Walking a nanobody across a STAS/SEC14 domain-containing protein from Sphingobium

Target, a STAS/SEC14 domain-containing protein from Sphingobium: MAKFKVTYDAMNKLLELKLEGYWSMDDFRDYEAEMTAKHVQIIKQTRYYRVLSDARDFAVQSKEVGQAFESLFDPRRGEDFGRFAILVSSALNAIQAKHVSPHANVAVFTNEKEARTWLLEKGSLPG

Starting nanobody, with residues in both chains numbered sequentially as shown: DVQLVESGGGLVQPGGSLRLSCAASESIFRSFPIAWYRQGPGEQRELVAVIFPNGSTDYADSVKGRFTISRDNAKNMVYLLMSNLRPEDTAVYYCNRSFFGPWGQGTQVTVSS

A model of the two together, with the target as the first chain:
């Protein structure tokens, strides 16, 4: 059973992620490898892109997996990437997502239309 | 928590070669993709090469055929062998685990006669 799915919409420069279930560290390592491979392919076409991470079916993760997600982001690099929307199913999940993603270019939503509107705002991609 | 330190930069003439090193602080680095980036004067950082845990590699079009990324698991090292260097390869070179992770100090490569 797939733990994640990655799809790129080149027209909108939008990387769409679907994250599902409860992950092991092996699942996280597979995710990191696939994200890196997709990133490399995309930046051959464009300097910046947007990310929608649909985590509505993503379980509350172990401390170890949660910390691994935190290690992929450095708040000091905010200007190095486009907008990153995290879509979650509840207010509790929203609090946890904001805790691990504190940068201004990262935002948490419970409504998919609002997330997509924010991602596609005029001027939302860096220079 | 894996720390990555770049070294091996220097001054080299056009057509010359250099090997850059990326030293990992822990042996688990082989579980992550490792990438080299560079940033030239007044330029944005750009991806140069990546090596994945399964050993596969990818390169920016501008360096294909001239640069080779490799991994030495016994030494916890990732290398970038740069051959047939050109003035436009002048940059600070960085290695990084993640495209969003922290940047180190980098290592300066200057290609000049």
């Amino acid at each position: 059973m797939a733990k994640f799915k990655v799809t790129y919409d080149a027209m909108n420069k939008l990387l769409e992620l679907k994250l599902e279930g409860y992950w092991s560290m092996d699942d996280f390592r597979d995710y990191e490898a696939e994200m890196t491979a997709k990133h490399v392919q995309i930046i051959k076409q464009t300097r910046y892109y947007r990310v929608l991470s649909d985590a509505r079916d993503f379980a509350v993760q172990s401390k170890e997996v949660g910390q691994a997600f935190e290690s992929l982001f450095d708040p000091r690099r905010g200007e190095d990437f486009g907008r990153f929307a995290i879509l979650v199913s509840s207010a509790l999940n929203a609090i946890q997502a904001k805790h691990v993603s504190p940068h201004a270019n990262v935002a948490v939503f419970t409504n998919e239309k609002e997330a997509r509107t924010w991602l596609l705002e005029k001027g939302s991609l860096p220079g | 928590d894996v720390q990555l330190v770049e070294s091996g930069g220097g001054l080299v003439q056009p057509g010359g070669s250099l090997r850059l090193s990326c030293a990992a602080s822990e042996s688990i680095f082989r579980s992550f993709p490792i990438a080299w980036y560079r940033q030239g004067p007044g330029e944005q950082r750009e991806l140069v090469a990546v090596i994945f845990p399964n050993g596969s590699t990818d390169y920016a079009d501008s360096v294909k055929g001239r640069f080779t990324i490799s991994r030495d698991n016994a030494k916890n090292m990732v290398y970038l062998l740069m051959s047939n260097l050109r003035p436009e390869d002048t940059a600070v070179y960085y290695c990084n685990r993640s495209f969003f992770g922290p940047w180190g100090q980098g290592t300066q490569v200057t290609v000049s006669s």

No binding was measured for anything described here; the structures and the outcomes alike are computed predictions.

1. The first mutant combined three changes in CDR2 of the binder: F52->L, D58->N and Y59->K. In the reference, which here was the starting design, F52 packed against the target's T36 and A37. D58 packed on V40 and formed a salt bridge with K44, while Y59 only grazed K44. So, the triple mutant versus the reference: it was predicted to bind far more weakly. The model gave no trustworthy placement on the target, so no new contacts can be read. Asparagine gives up the negative charge that faced K44, and lysine adds a positive one nearby, which may have hurt, but the three changes cannot be separated. The starting design remained the reference.

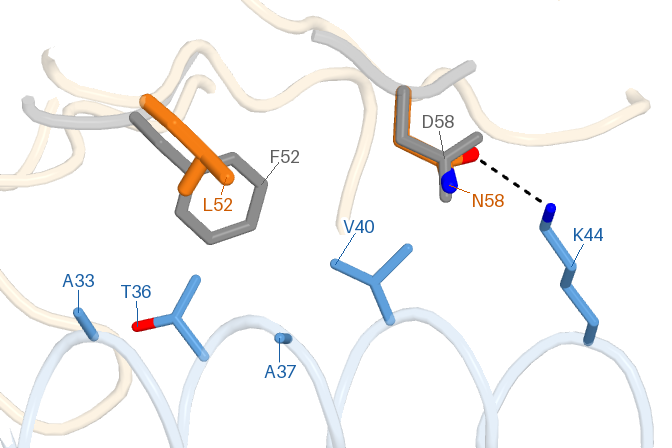
Close-up of the F52->L and D58->N changes near target residues A33, T36, A37, V40 and K44, with the old side chains gray, the new ones orange and the target's residues blue. Only one of the repeated predictions is pictured each time, with dashes for its possible hydrogen bonds; some don't hold up in repeat predictions, and the text doesn't count them.

2. The next mutant carried a single change in CDR1, S31->W. The serine sat against the target's R29, a small polar side chain beside a large positive one. The target and this mutant were predicted to associate less readily than the target and the reference. W31 still lay against R29, and the binder's F32 now reached R29 as well. Elsewhere, the backbone hydrogen bond from G101 to the target's R77 disappeared, and that loss may have outweighed the extra packing. S31 stayed in the reference.

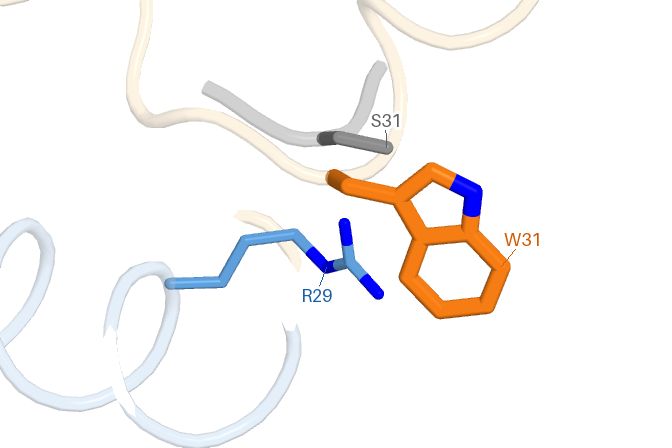
Close-up of the S31->W change beside target residue R29.

3. In CDR3, S98->Y replaced a small polar residue with a large aromatic one. S98 made only slight contact with the target's L72 and R77. Carrying S98->Y, the binder was predicted to be, in relation to the reference, severely impaired in binding. The model could not settle the mutant on the target with any confidence, so its contacts are unknown. A plausible reading is that the much bulkier tyrosine did not fit where serine had been. The reference kept S98.

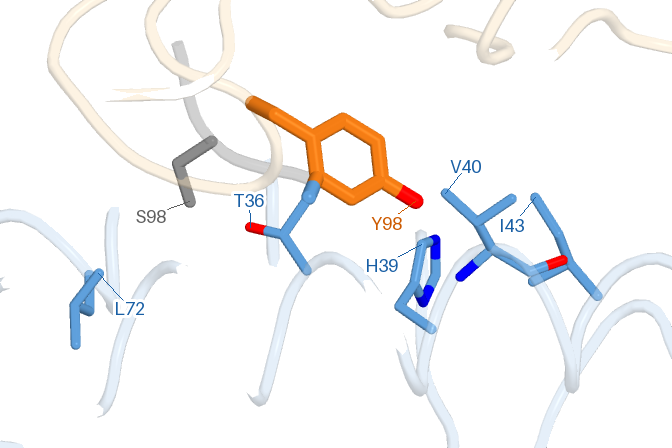
Close-up of the S98->Y change, with target residues T36, H39, V40, I43 and L72.

4. Y59->L, in CDR2, exchanged an aromatic side chain carrying a hydroxyl for a smaller, purely greasy one. Y59 had no more than a marginal contact with the target's K44. So, the Y59->L mutant versus the reference: the two were predicted to bind about equally well. L59 also touched K44 only marginally. With so little contact before or after, this side chain probably contributed little to the interface. The reference was unchanged, with Y59 in place.

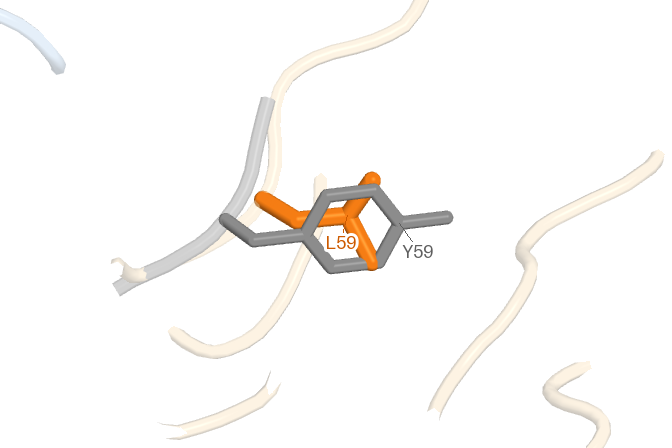
Close-up of the Y59->L change, where no target residue is close enough to be drawn.

5. I28->D, in CDR1, put a negatively charged side chain where a greasy one had been. I28 had no lasting contact with the target. The target and the I28->D mutant were predicted to associate more readily than the target and the reference. D28 made no steady contact either, and the binder's P102 lost its packing on the target's D74. The listed contacts therefore do not explain the gain. D28 was carried forward into a new reference.

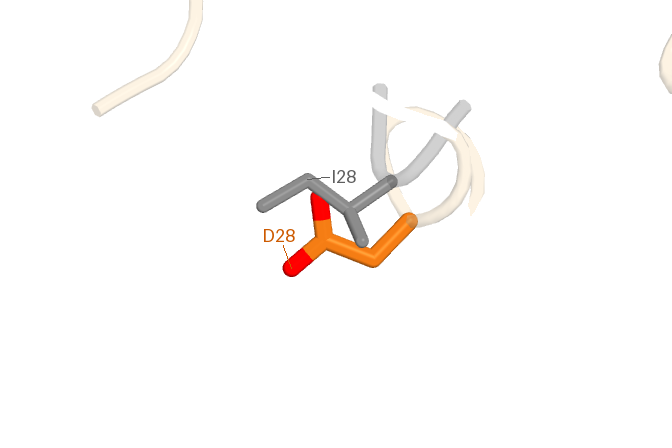
Close-up of the I28->D change, where no target residue is close enough to be drawn.

6. P102->F, near the end of CDR3, replaced a compact proline with a large aromatic residue. In the reference, P102 lightly touched the target's S71, R76 and R77. Carrying P102->F, the binder was predicted to be, in relation to the reference, about unchanged in binding. F102 did pack on D74 and R76, so the contact became more substantial. Both of those residues are charged, and a greasy ring may gain little from lying against them. P102 stayed in the reference.

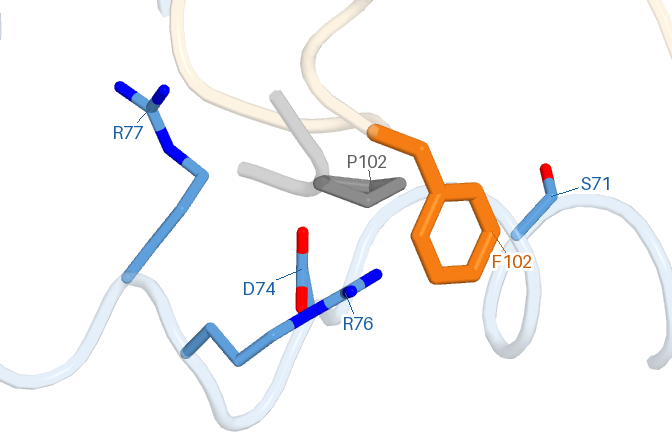
Close-up of the P102->F change near target residues S71, D74, R76 and R77.

7. Three changes came together here: F52->T in CDR2, with F99->L and P102->M in CDR3. F52 packed on the target's T36 and A37, F99 packed on M35, T36 and H39, and P102 touched S71, R76 and R77 lightly. So, this triple mutant versus the reference: it was predicted to bind far more weakly. Once again the model offered no dependable placement, and the new contacts cannot be described. Two aromatic side chains had been lost from the interface, which may be part of the reason, though this mutant alone cannot say which change mattered. None was kept.

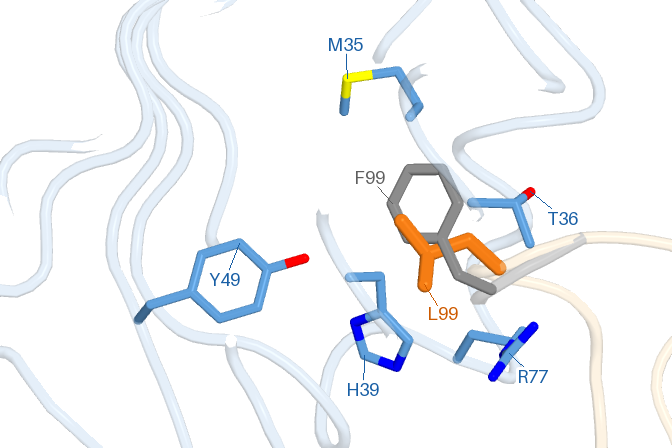
Close-up of the F99->L change, with target residues M35, T36, H39, Y49 and R77.

8. S31->E returned to CDR1, at the serine that packed on the target's R29. This time the new side chain was negatively charged. The target and the S31->E mutant were predicted to associate more readily than the target and the reference. E31 kept the packing on R29 and added a salt bridge to it. Elsewhere, the binder's R45 gained a salt bridge with E79, R97 packed on L72, and F99 packed on F73. The likely reason is charge: glutamate is a natural partner for arginine. E31 joined D28 in the new reference.

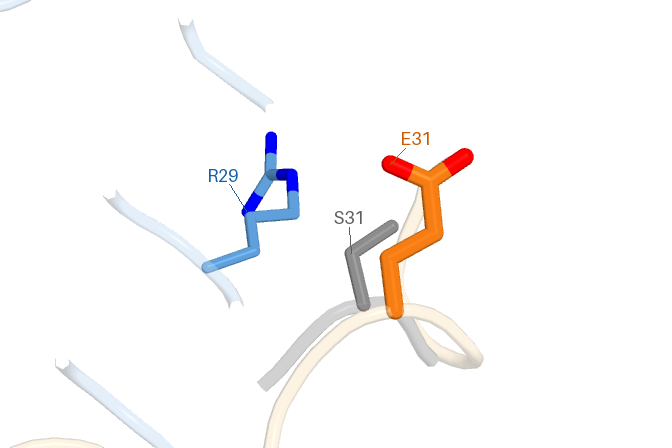
Close-up of the S31->E change beside target residue R29.

9. This mutant combined P33->I in CDR1 with S98->P and F100->R in CDR3. P33 packed on the target's E32 and T36. S98 packed on L72 and hydrogen-bonded to its backbone. F100 lay against a broad group: F73, D74, P75, R77, G78, F81 and F84. Carrying all three changes, the binder was predicted to be, in relation to the reference, improved in binding. It also shifted its position on the target. I33 added A33 to its contacts, P98 packed on T36, and R100 packed on S71, hydrogen-bonded to it and formed a salt bridge with E32, while its backbone hydrogen-bonded to R77. Binder residue Y37 gained a hydrogen bond to R77, F52 reached A33 and F99 reached L72. In exchange, R45 lost its salt bridge with E79, and R97 lost both its salt bridge with E32 and its packing on L72. The new charge pairing with E32 may have helped, but the three changes share the credit. All were carried forward.

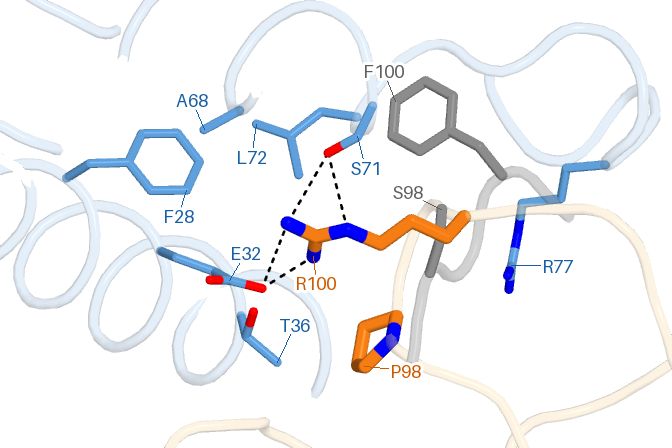
Close-up of the S98->P and F100->R changes, with the old binder laid onto the new pose and target residues F28, E32, T36, A68, S71, L72 and R77.

10. G101->V, in CDR3, gave a side chain to a position that had none. G101 brushed the target's D74, R76 and R77. So, the G101->V mutant versus the reference: they were predicted to bind about equally well. V101 packed on the same three residues, and F99 now packed on R77. Against that, hydrogen bonds were lost from Y37 to R77, from Q44 to Y48 and from the backbone of R100 to R77. The added packing and the lost hydrogen bonds may roughly have cancelled. G101 stayed.

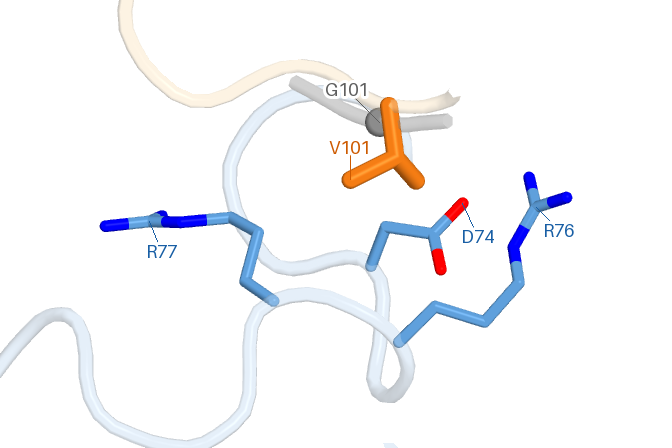
Close-up of the G101->V change near target residues D74, R76 and R77.

11. I33->F, in CDR1, swapped one greasy side chain for a larger, aromatic one. I33 packed on the target's E32, A33 and T36. The target and the I33->F mutant were predicted to associate far less readily than the target and the reference. F33 packed on the same three residues, and backbone hydrogen bonds appeared from P98 to R77 and from G101 to D74. Lost were the hydrogen bonds from Y37 to R77 and from Q44 to Y48, and the packing of F52 on A33. The bulkier ring may have disturbed its surroundings. I33 was retained.

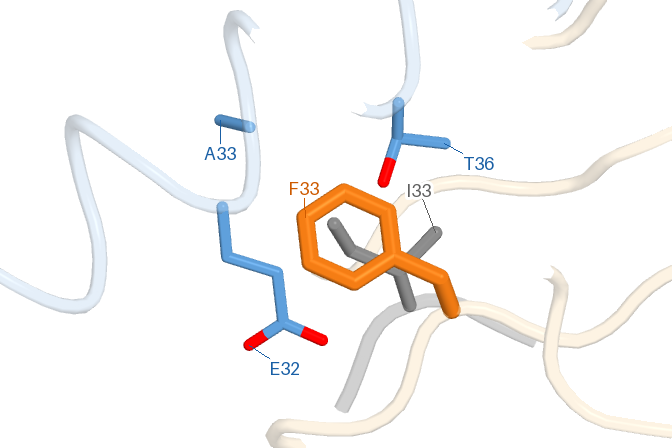
Close-up of the I33->F change near target residues E32, A33 and T36.

12. R100->L, in CDR3, removed a positive charge. R100 formed a salt bridge with the target's E32, packed on S71 and hydrogen-bonded to it, and used its backbone to hydrogen-bond to R77. Carrying R100->L, the binder was predicted to be, in relation to the reference, severely impaired in binding. L100 kept the packing on S71 and the backbone bond to R77. The binder's R97 took up a salt bridge with E32, while Y59 lost its backbone hydrogen bond to K44. Leucine cannot pair with a charge, and R97 apparently did not make up for that. R100 stayed.

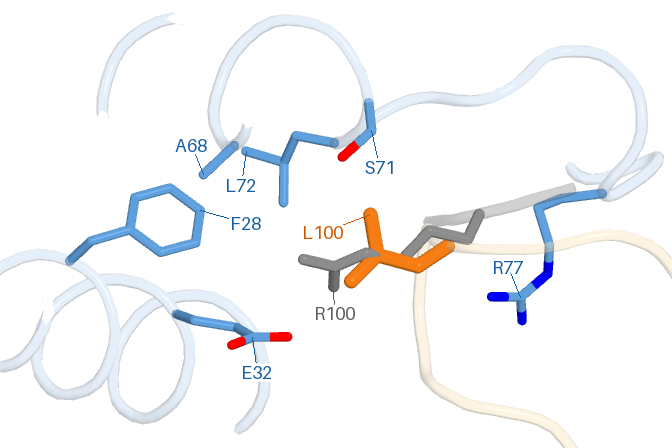
Close-up of the R100->L change, with target residues F28, E32, A68, S71, L72 and R77.

13. F52->S, in CDR2, put a small polar side chain in place of an aromatic one. F52 packed on the target's A33, T36 and A37. So, the F52->S mutant versus the reference: it was predicted to bind far more weakly. No reliable placement came out of the model, so nothing can be said of the contacts of S52. Serine is too small and too polar to replace the greasy surface of phenylalanine, which is the likely reason. F52 stayed.

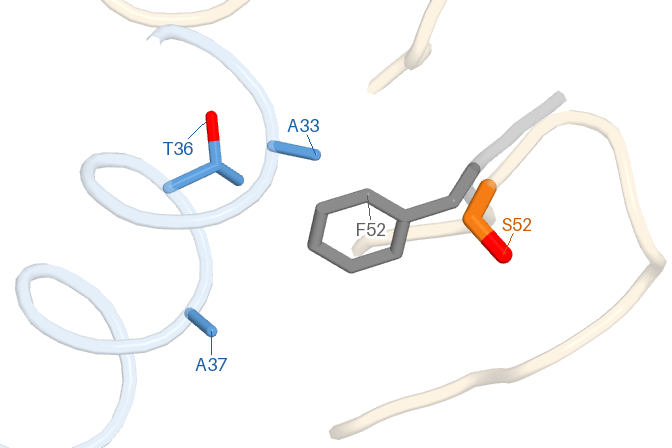
Close-up of the F52->S change near target residues A33, T36 and A37.

14. Three CDR3 changes were made together: N96->Q, R100->W and G101->D. N96 barely met the target's R77, and G101 made light contact with D74, R76 and R77. R100 held its salt bridge with E32, its packing and hydrogen bond to S71, and its backbone bond to R77. The target and this mutant were predicted to associate far less readily than the target and the reference. W100 packed on F28, E32, A68, S71 and L72 and hydrogen-bonded to E32. Q96 had no steady contact, and D101 only skimmed R77. Y37 lost its hydrogen bond to R77, and W103 lost both its packing on R77 and its hydrogen bond to that residue's backbone. Tryptophan brought more packing but no charge to answer E32, a possible factor among three. None of the changes was kept.

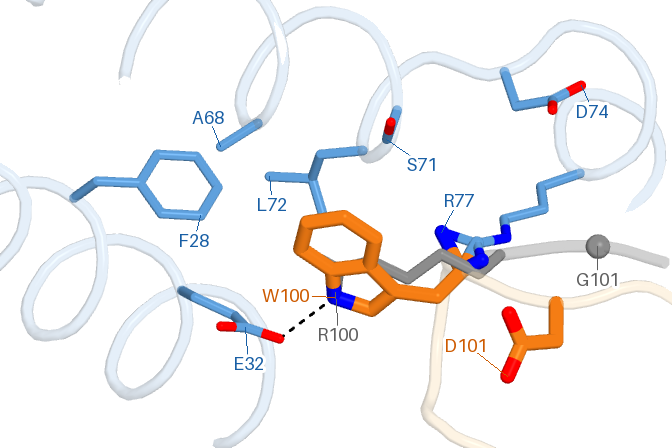
Close-up of the R100->W and G101->D changes, with target residues F28, E32, A68, S71, L72, D74 and R77.

15. Another CDR3 trio followed: N96->L, R97->Y and R100->M. N96 slightly touched the target's R77, R97 slightly touched E32 and R77, and R100 had the salt bridge and hydrogen bonds already described. Carrying these changes, the binder was predicted to be, in relation to the reference, severely impaired in binding. M100 packed on F81 instead, while L96 and Y97 each made only faint contact with R77. Also gone were the salt bridge from E31 to R29, the backbone hydrogen bond from Y59 to K44 and the packing of P98 on T36. Two positive charges near E32 had been removed, which may have contributed. The reference stood.

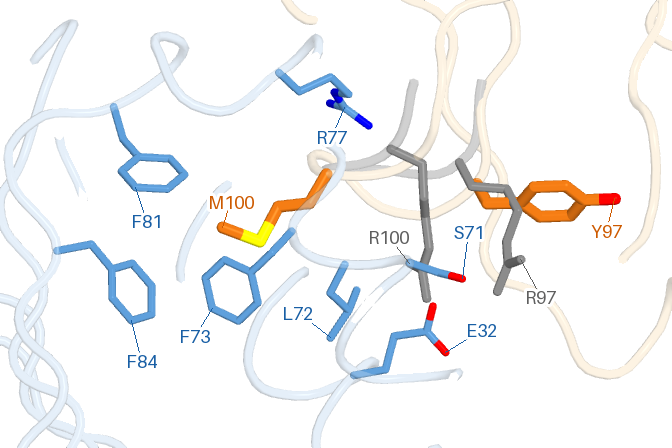
Close-up of the R97->Y and R100->M changes, with target residues E32, S71, L72, F73, R77, F81 and F84.

16. This mutant joined R30->S and E31->F in CDR1 to S56->K in CDR2. E31 formed the salt bridge with the target's R29; R30 and S56 had no steady contact. So, the triple mutant versus the reference: they were predicted to bind about equally well. F31 packed on R29 without a salt bridge, K56 just reached A37, and S30 touched nothing steadily. Packing on R29 may have stood in for the lost charge pairing, or the other changes may have compensated; the contacts do not decide. The reference kept R30, E31 and S56.

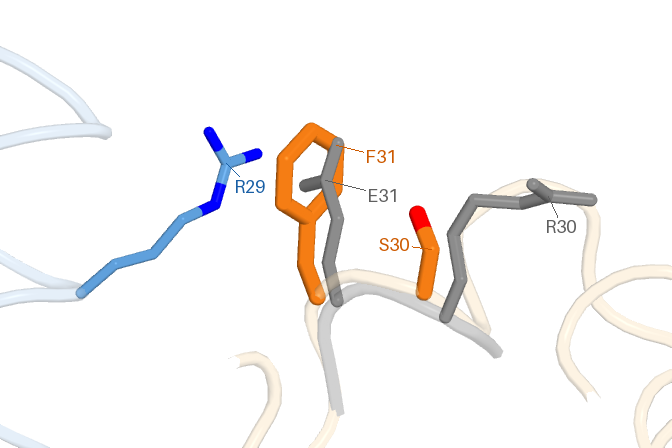
Close-up of the R30->S and E31->F changes beside target residue R29.

17. I33->L, in CDR1, exchanged two greasy side chains of the same size but different branching. I33 packed on the target's E32, A33 and T36. The target and the I33->L mutant were predicted to associate far less readily than the target and the reference. L33 packed on T36 alone. E31 lost its salt bridge with R29, and F52 lost its packing on A33 and T36, though D58 packed on K44 and R97 formed a salt bridge with E32. Since greasiness and size barely changed, the shape of the side chain probably matters here. I33 stayed.

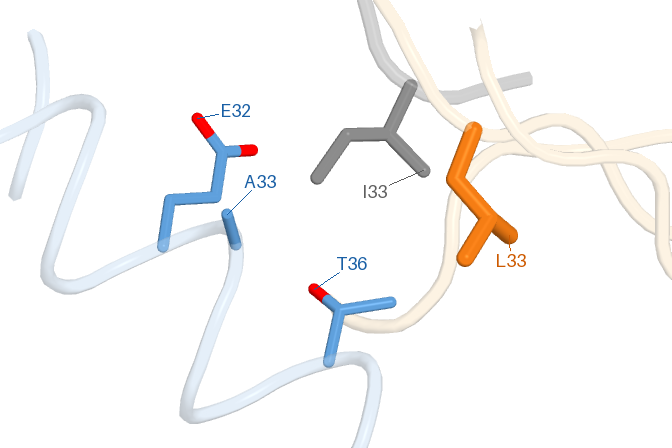
Close-up of the I33->L change near target residues E32, A33 and T36.

The overall best was therefore the mutant from paragraph 9, which carries I28->D, S31->E, P33->I, S98->P and F100->R. It was predicted to bind far better than the starting design.

Final nanobody: DVQLVESGGGLVQPGGSLRLSCAASESDFREFIIAWYRQGPGEQRELVAVIFPNGSTDYADSVKGRFTISRDNAKNMVYLLMSNLRPEDTAVYYCNRPFRGPWGQGTQVTVSS

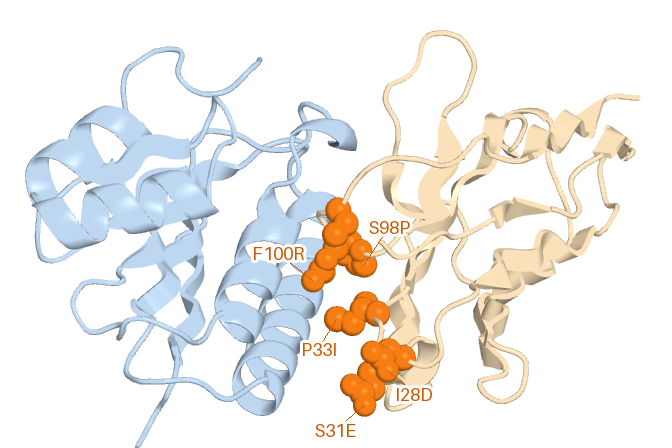
The whole final complex, with the target pale blue, the binder pale orange and the side chains that differ from the start shown as orange spheres.

What this target wants from a binder, as far as the predictions go, is a greasy center with well-placed charges around it. They favor phenylalanine at 52, against the target's A33, T36 and A37: serine alone was far worse, and leucine and threonine failed in combinations. They favor isoleucine at 33, where phenylalanine and leucine each cost a great deal, so shape seems to count as well as greasiness. At 100 they favor arginine, which pairs with E32. Leucine alone was far worse there, and tryptophan and methionine fared no better in company.

A negative side chain at 31 suits R29, although phenylalanine held level when two other changes came with it. Aspartate at 58 pairs with K44 and looks worth keeping, but it was only changed alongside others. The same doubt covers F99 and the proline at 98, though tyrosine at 98 did badly in the starting design. Aspartate at 28 helped for reasons the contacts do not show. Positions 59, 101 and 102 each tolerated a single change without gain. The predictions advise against trimming F52, reshaping I33 or removing the charge at 100, and against assuming that more packing means tighter binding.